Q: The target is ribosome maturation factor RimM from a Bacteroidales bacterium, or possibly one domain of it: MRILKSYGTQGGVIVSTAYAPEDIKTSEPVFIYFDELPVPFFIEEFKPKGTSKAFLKLEDIDSLEAADEIVGKDLFFGNENSDDDEKLSGLEIYDYATKKLVGTVIDYVDIPSNPCLDVLLPNNETILIPCHEDLIKKIDNKKGSIYIDIPKGLV

The starting design is an 81-residue minibinder: SPSLLSEIIYLERKYASDPRLRRFFRREARIIERRGLSNEEIIEYLKRLKETGKSIEERGFIVFLLMKLRRFLEEMRRRQQ

Backbone model:
Amino acid sequence: MRILKSYGTQGGVIVSTAYAPEDIKTSEPVFIYFDELPVPFFIEEFKPKGTSKAFLKLEDIDSLEAADEIVGKDLFFGNENSDDDEKLSGLEIYDYATKKLVGTVIDYVDIPSNPCLDVLLPNNETILIPCHEDLIKKIDNKKGSIYIDIPKGLV
Amino acid sequence: SPSLLSEIIYLERKYASDPRLRRFFRREARIIERRGLSNEEIIEYLKRLKETGKSIEERGFIVFLLMKLRRFLEEMRRRQQ
Repeated sequence: MRILKSYGTQGGVIVSTAYAPEDIKTSEPVFIYFDELPVPFFIEEFKPKGTSKAFLKLEDIDSLEAADEIVGKDLFFGNENSDDDEKLSGLEIYDYATKKLVGTVIDYVDIPSNPCLDVLLPNNETILIPCHEDLIKKIDNKKGSIYIDIPKGLV
Repeated sequence: SPSLLSEIIYLERKYASDPRLRRFFRREARIIERRGLSNEEIIEYLKRLKETGKSIEERGFIVFLLMKLRRFLEEMRRRQQ
């Protein structure tokens, strides 16, 4: 999808596209490259204009000047090079036995035969919690939670 | 006075439908809170992280966050009038 020109004074643009409105997911970001960085944007409005063009309003593009800065750029759907290996960072970790919140995962530490999560506790200290696959009891990506069978005495 | 840390925590919830953005905002909010950064230090930290971030994807998320924080500060300035 390519941005062809600005439209109006409120940040709207005209894009070249064959997408129908039902193909547009406003809950997922689209990406525009700025200085070779894929910057996410969320679609607020998409209205077809004939068969090959559409009106598009992006969140945060709210002026003619901002719209003019993105003319000639391409919009990308999703990140095709997405890797799930870093999915555990940012999850809230719960003790499976007690169901209590322990802390926030800030890193994954790939210790041979003993992978661990680096966990930030409420008191701002960090600990390593073993995360072998048999210790991981549940991952809820929608809530951003992970339940682990934590060795007694560790917390 | 307006808190950028509080705004970042709000943004984590607002964009929770994208797991990558949610994890990014949560991680950065926890780091910022642990370091006790002021609003000015938060902006400097994020600008430095943009230049030296781990991945191109995360550097793009930093640009997104900086845009949101700039808008938040501009809105707070308007409300003082």

Where do they meet?

A: Binder helix 4 lies along the target strand carrying L37, P38, V39 and P40, and reaches an acidic loop containing E59, D60 and D62. Helix 1 meets target F42 and E59, while helix 2 extends toward target G90, E92 and T104. Every structure and outcome here comes from computation, with nothing measured.

Q: What does the mutation R71A do as a first step?

A: Binder R71, on helix 4, forms salt bridges with target D60 and D62 and hydrogen-bonds to the D60 backbone. Alanine is predicted to be harmful. The variant cannot be placed reliably, but a methyl group presumably lacks the reach and charge this loop calls for.

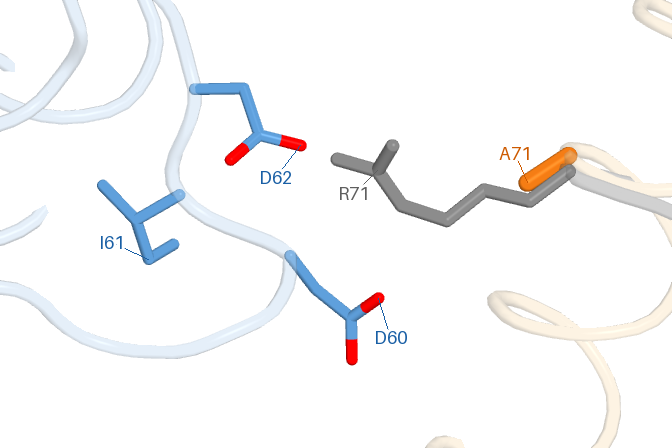
R71A beside target D60, I61 and D62, with the old side chain gray, the new one orange and target residues blue. Dashes in these pictures mark polar contacts in a single prediction; the text follows the consensus of the predictions, so the two can differ.

Q: And K68Y, one turn away?

A: Binder K68 pairs with target E59 and D60. This mutation is also predicted to be harmful. Its contacts are uncertain, though a neutral ring cannot keep those salt bridges, which may explain the loss.

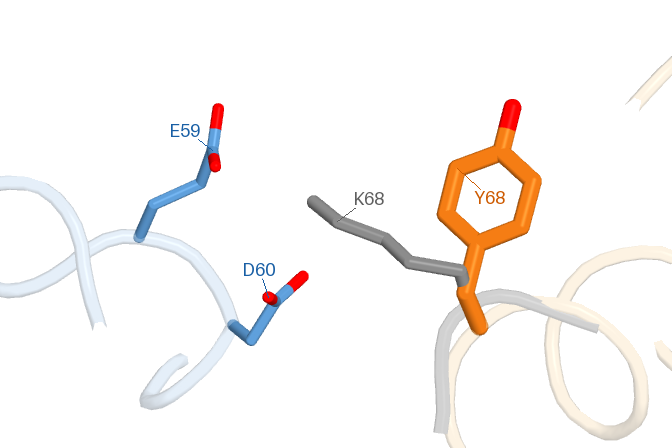
K68Y near target E59 and D60, overlaid on the earlier pose.

Q: What about G60E?

A: Binder G60, on helix 4, just grazes target L37 through P40. Glutamate is predicted to be very harmful. No dependable pose emerges. Glycine probably lets the helix approach the strand closely, leaving little room for a charged side chain.

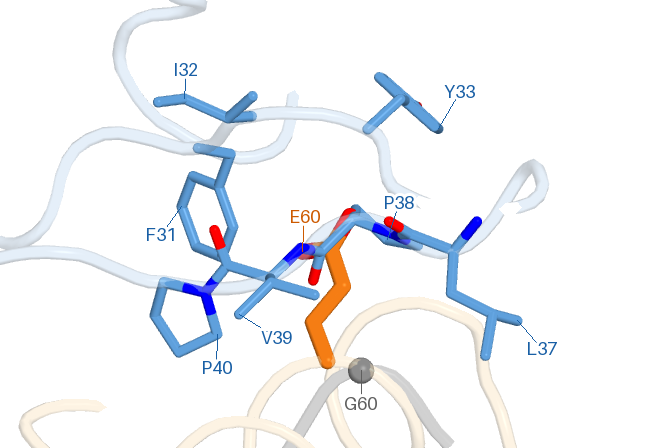
G60E overlaid on the earlier pose, with target Y33 and L37 through P40.

Q: How does Y15F fare?

A: Binder Y15, on helix 1, rests against target F42 and E59 and hydrogen-bonds to the latter. Removing its hydroxyl is predicted to be strongly harmful. The binder's placement becomes uncertain even though the ring remains, suggesting that the hydrogen bond matters.

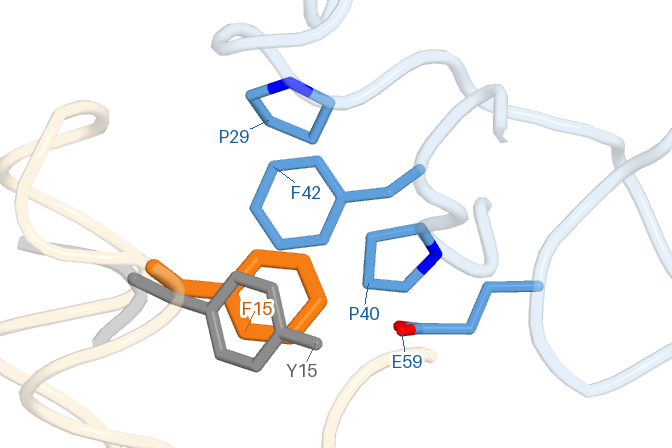
Y15F with target P29, P40, F42 and E59.

Q: What happens with K14L/R71Q?

A: Binder K14, on helix 1, makes a salt bridge with target E59, while R71 engages target D60 and D62. Together the mutations are predicted to be very harmful, leaving no trustworthy pose. Losing positive charge opposite the acidic loop is a likely cause, but neither mutation's share can be separated.

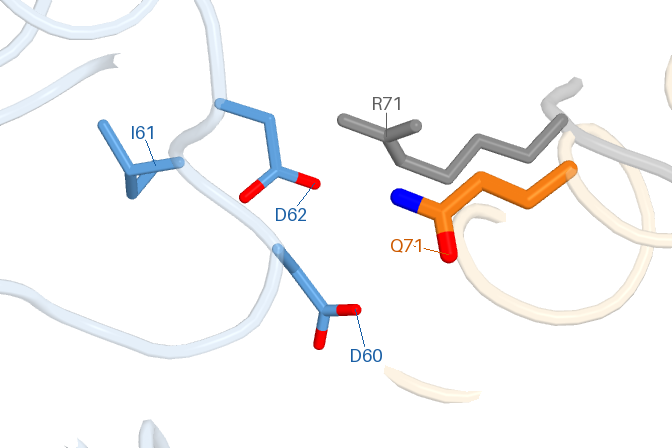
R71Q beside target D60, I61 and D62.

Q: And V63K?

A: Binder V63, on helix 4, sits against target V39. The step is predicted to be harmful, so the starting design remains the running best. The new arrangement is unclear; a charge plausibly fits poorly in this nonpolar contact.

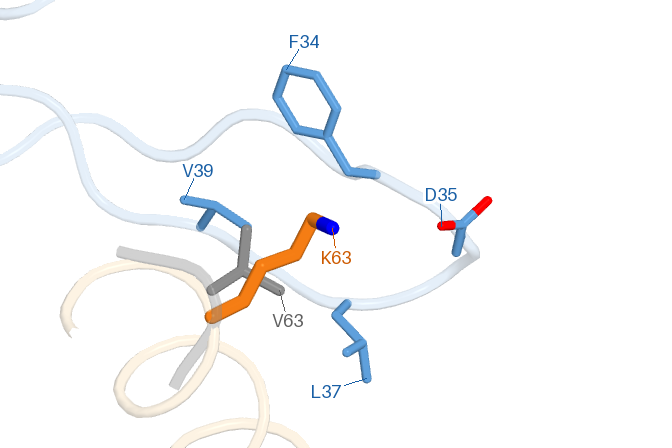
V63K among target F34, D35, L37 and V39.

Q: What does D18Y do?

A: Binder D18, in the loop after helix 1, touches target P29. Tyrosine is predicted to be very helpful, and D18Y enters the running best. It also contacts P29, while binder E57 loses a hydrogen bond to target N79. An aromatic face probably covers the proline ring better than a carboxylate does.

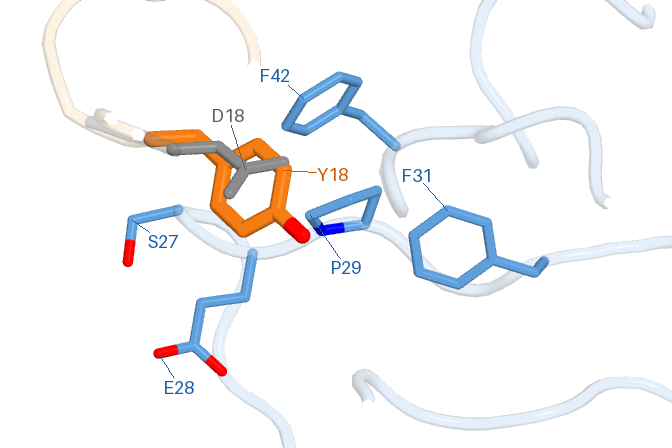
D18Y with target S27, E28, P29, F31 and F42.

Q: With that in place, what about R23N?

A: Binder R23, on helix 2, now lies against target G90 and L91 and hydrogen-bonds to the S89 backbone. The mutation is predicted to be helpful and is carried forward. Asparagine hydrogen-bonds to the backbones of target G90 and G144 and touches E92. Its short amide may suit these exposed backbone groups better.

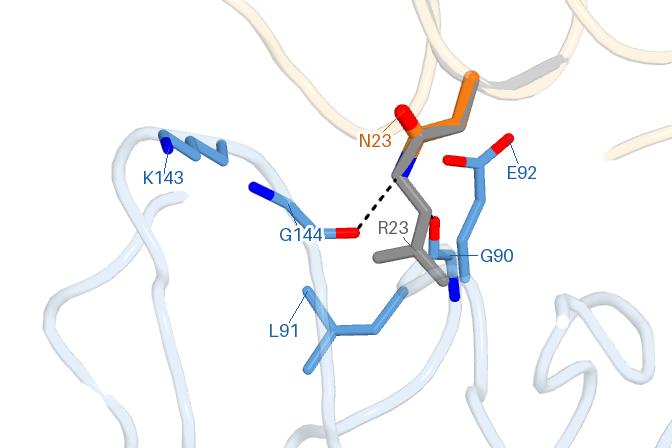
R23N near target G90, E92 and G144, with the old binder overlaid on the new pose.

Q: How about R59W?

A: Binder R59, on helix 4, leans on target L37. Tryptophan there is predicted to be highly harmful. It touches both target L37 and V39, but binder K14 loses its salt bridge to target E59, and binder K50 loses contact with L37. The bulky ring may disturb how the binder sits.

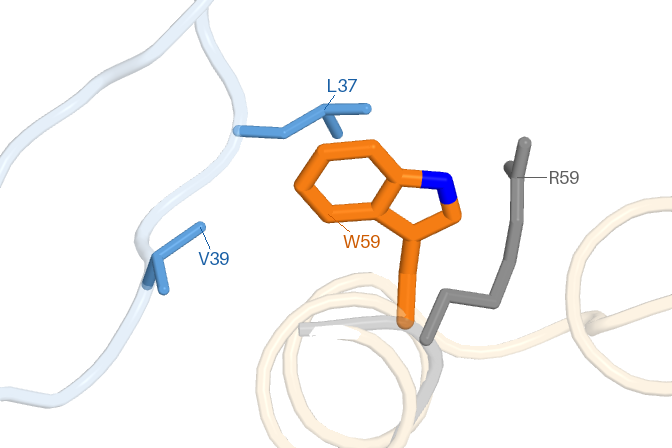
R59W beside target L37 and V39, with the old binder overlaid on the new pose.

Q: What does E57R change?

A: Binder E57, on helix 4, only brushes target P38 and S89. Reversing its charge is predicted to be harmless, an essentially neutral change that is not kept. Arginine hydrogen-bonds to the target N79 backbone, and binder I31 gains contact with target I106, yet these additions bring no clear benefit.

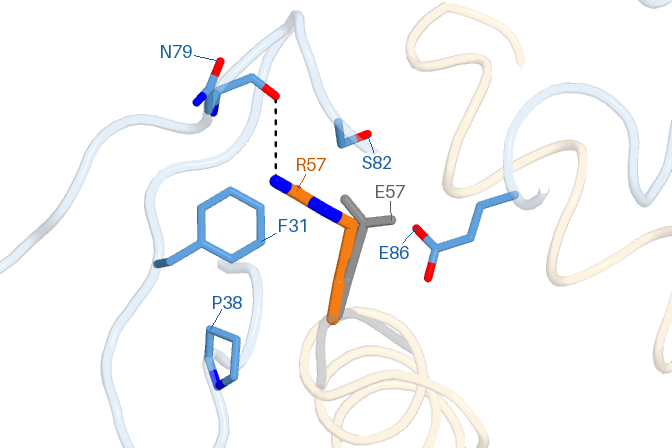
E57R near target P38, N79 and E86, with the old binder overlaid on the new pose.

Q: And Y15E?

A: Binder Y15 still contacts target F42 and hydrogen-bonds to E59. This replacement is predicted to be very harmful. It puts a negative charge beside target E59, although binder E57 regains its bond to target N79. Repulsion probably contributes, and like phenylalanine, glutamate cannot offer a ring and hydroxyl together.

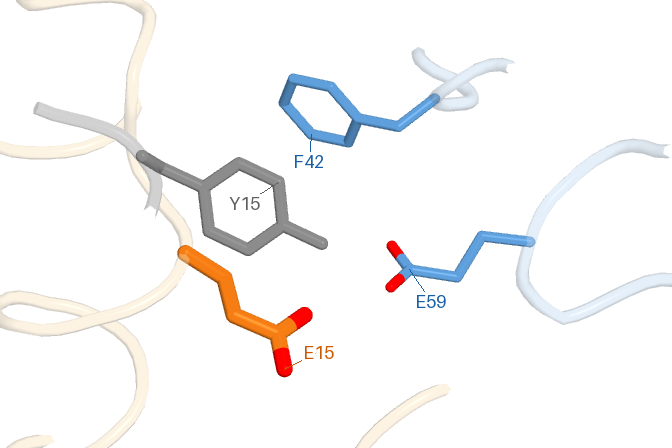
Y15E beside target F42 and E59.

Q: What comes of E58R/R59G?

A: Binder E58 has no consistent target partner, and R59 rests on target L37. The pair is predicted to be strongly harmful. The new arginine merely skims target I106, and glycine hardly reaches L37. Lost packing or a less stable helix could be responsible, but this step isolates neither mutation.

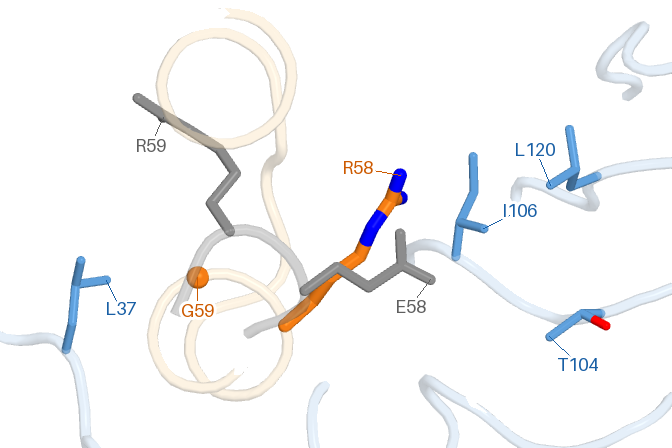
E58R/R59G with target L37, T104, I106 and L120.

Q: What about I56E/E57R?

A: Binder I56, on helix 4, contacts target P38, while E57 lightly touches target P38 and S89. The combination is predicted to be helpful, and both join the running best. E56 keeps the P38 contact and both touches and hydrogen-bonds to target Y33. R57 bonds to the target N79 backbone and forms a salt bridge with E86.

Elsewhere, binder R20 engages target E80 and binder I31 meets target I106, while binder F64 leaves target F42. Since E57R alone makes little difference, I56E appears to supply the gain, either by itself or in cooperation with the arginine.

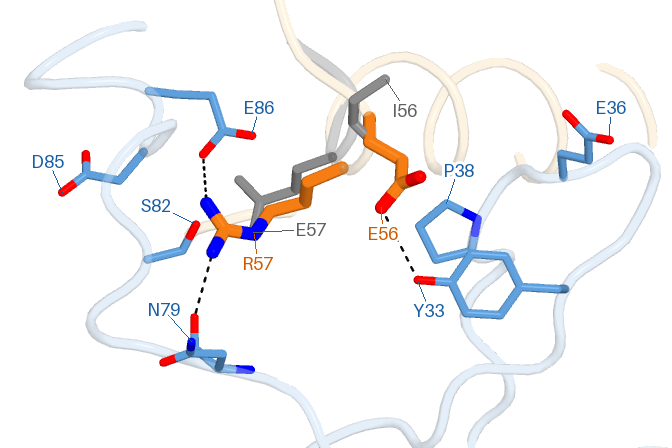
I56E/E57R near target Y33, P38, N79 and E86, with the old binder overlaid on the new pose.

Q: How does R59V fare on that background?

A: Binder R59 still lies against target L37. Valine is predicted to be very harmful. It keeps that contact, and binder F64 regains target F42, but binder K50 loses L37 and binder E56 loses its hydrogen bond to target Y33. Taken with the tryptophan and glycine variants, this suggests that arginine's length or charge supports neighboring contacts. Touching L37 does not by itself explain the preference.

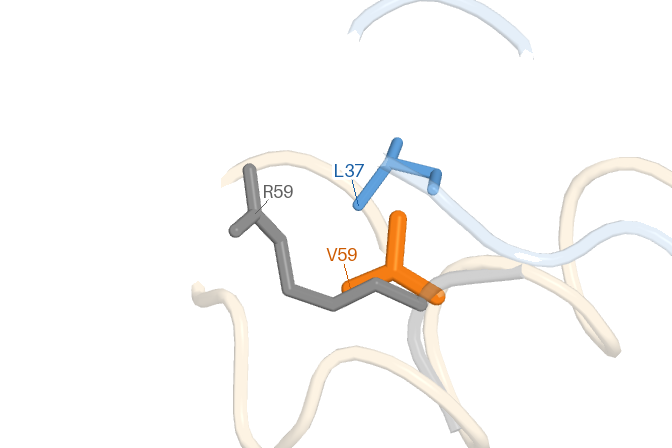
R59V beside target L37.

Q: And R30Q/R34L, on helix 2?

A: Binder R30 touches target T104. Binder R34 lies across target L120, P122 and N124, hydrogen-bonding to the P122 backbone and, through its own backbone, to N124. Changing both is predicted to be harmful. The packing partners remain but those hydrogen bonds disappear, a plausible cost, although the change at binder position 30 may also contribute.

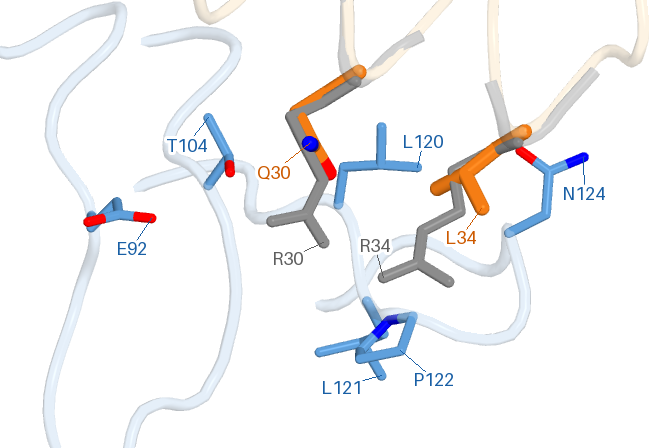
R30Q/R34L with target T104, L120, P122 and N124.

Q: What does Y18K/R30E do?

A: Binder Y18 now contacts target P29 and F42 and hydrogen-bonds to E80, while binder R30 touches target T104. This step is predicted to be highly harmful. The pose shifts: K18 touches target S27 and F42, and E30 finds no lasting partner. Binder R20 trades target E80 for K87, S89 and G90, and binder R22 loses its bond to the target N141 backbone. Losing the ring over P29 may matter, but so may the charge reversal.

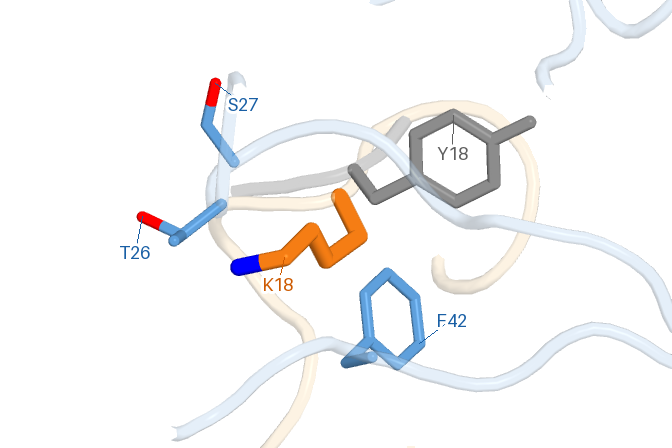
Y18K near target T26, S27 and F42, with the old binder overlaid on the new pose.

Q: And R30L/R57E?

A: Binder R30 rests on target T104, and binder R57 engages target N79 and E86. The double mutation is predicted to be harmful. Leucine keeps the T104 contact, but E57 faces the like charge of target E86. Binder R20 loses its bond to the target E80 backbone and touches K87, while binder F64 regains target F42. Repulsion is a reasonable explanation, though leucine's part is unresolved.

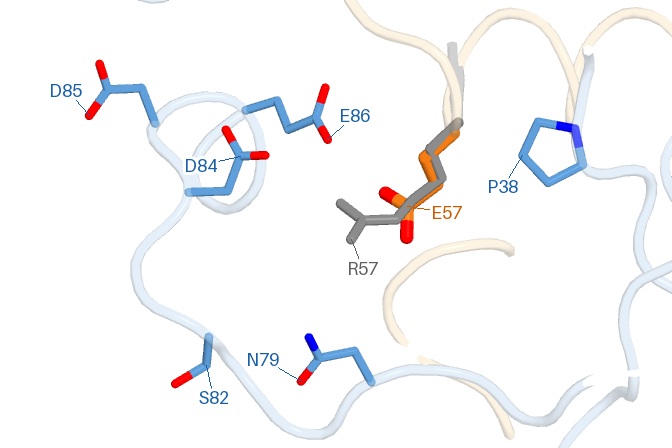
R57E with target N79, D84, D85 and E86.

Q: Which design comes out best overall?

A: The one carrying D18Y/R23N/I56E/E57R. It is predicted to be far better than the start, with a confidently modelled interface: SPSLLSEIIYLERKYASYPRLRNFFRREARIIERRGLSNEEIIEYLKRLKETGKSERERGFIVFLLMKLRRFLEEMRRRQQ

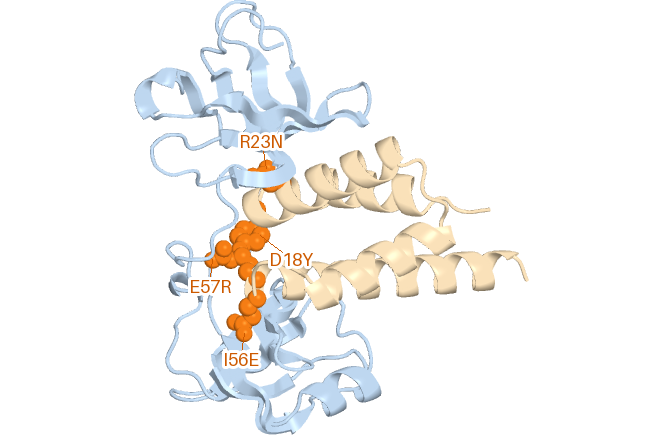
The final complex, with the target pale blue, the binder pale orange and the side chains of D18Y/R23N/I56E/E57R as orange spheres.

Q: So what does this target want from a binder?

A: The predictions favor positive side chains at binder positions 14, 68 and 71, facing target E59, D60 and D62. They favor tyrosine at binder position 15, for both ring and hydroxyl, and at 18, over target P29. Along the target strand from L37 to P40, they favor a close fit, with binder G60 small, V63 nonpolar and R59 retained. Binder F61 and F64 also pack there, though neither is varied.

Polar contacts extend that core: a short amide at binder position 23 near target G90, and binder E56 paired with R57 toward target Y33, N79 and E86. Keeping binder R30 and R34 is favored too, on evidence from paired mutations only.

The predictions argue against removing positive charge opposite the acidic loop, placing acids beside target E59 or E86, and putting long charged side chains at binder positions 60 and 63. They also caution against judging a mutation by its own new contacts, since a local gain can come with losses elsewhere in the interface.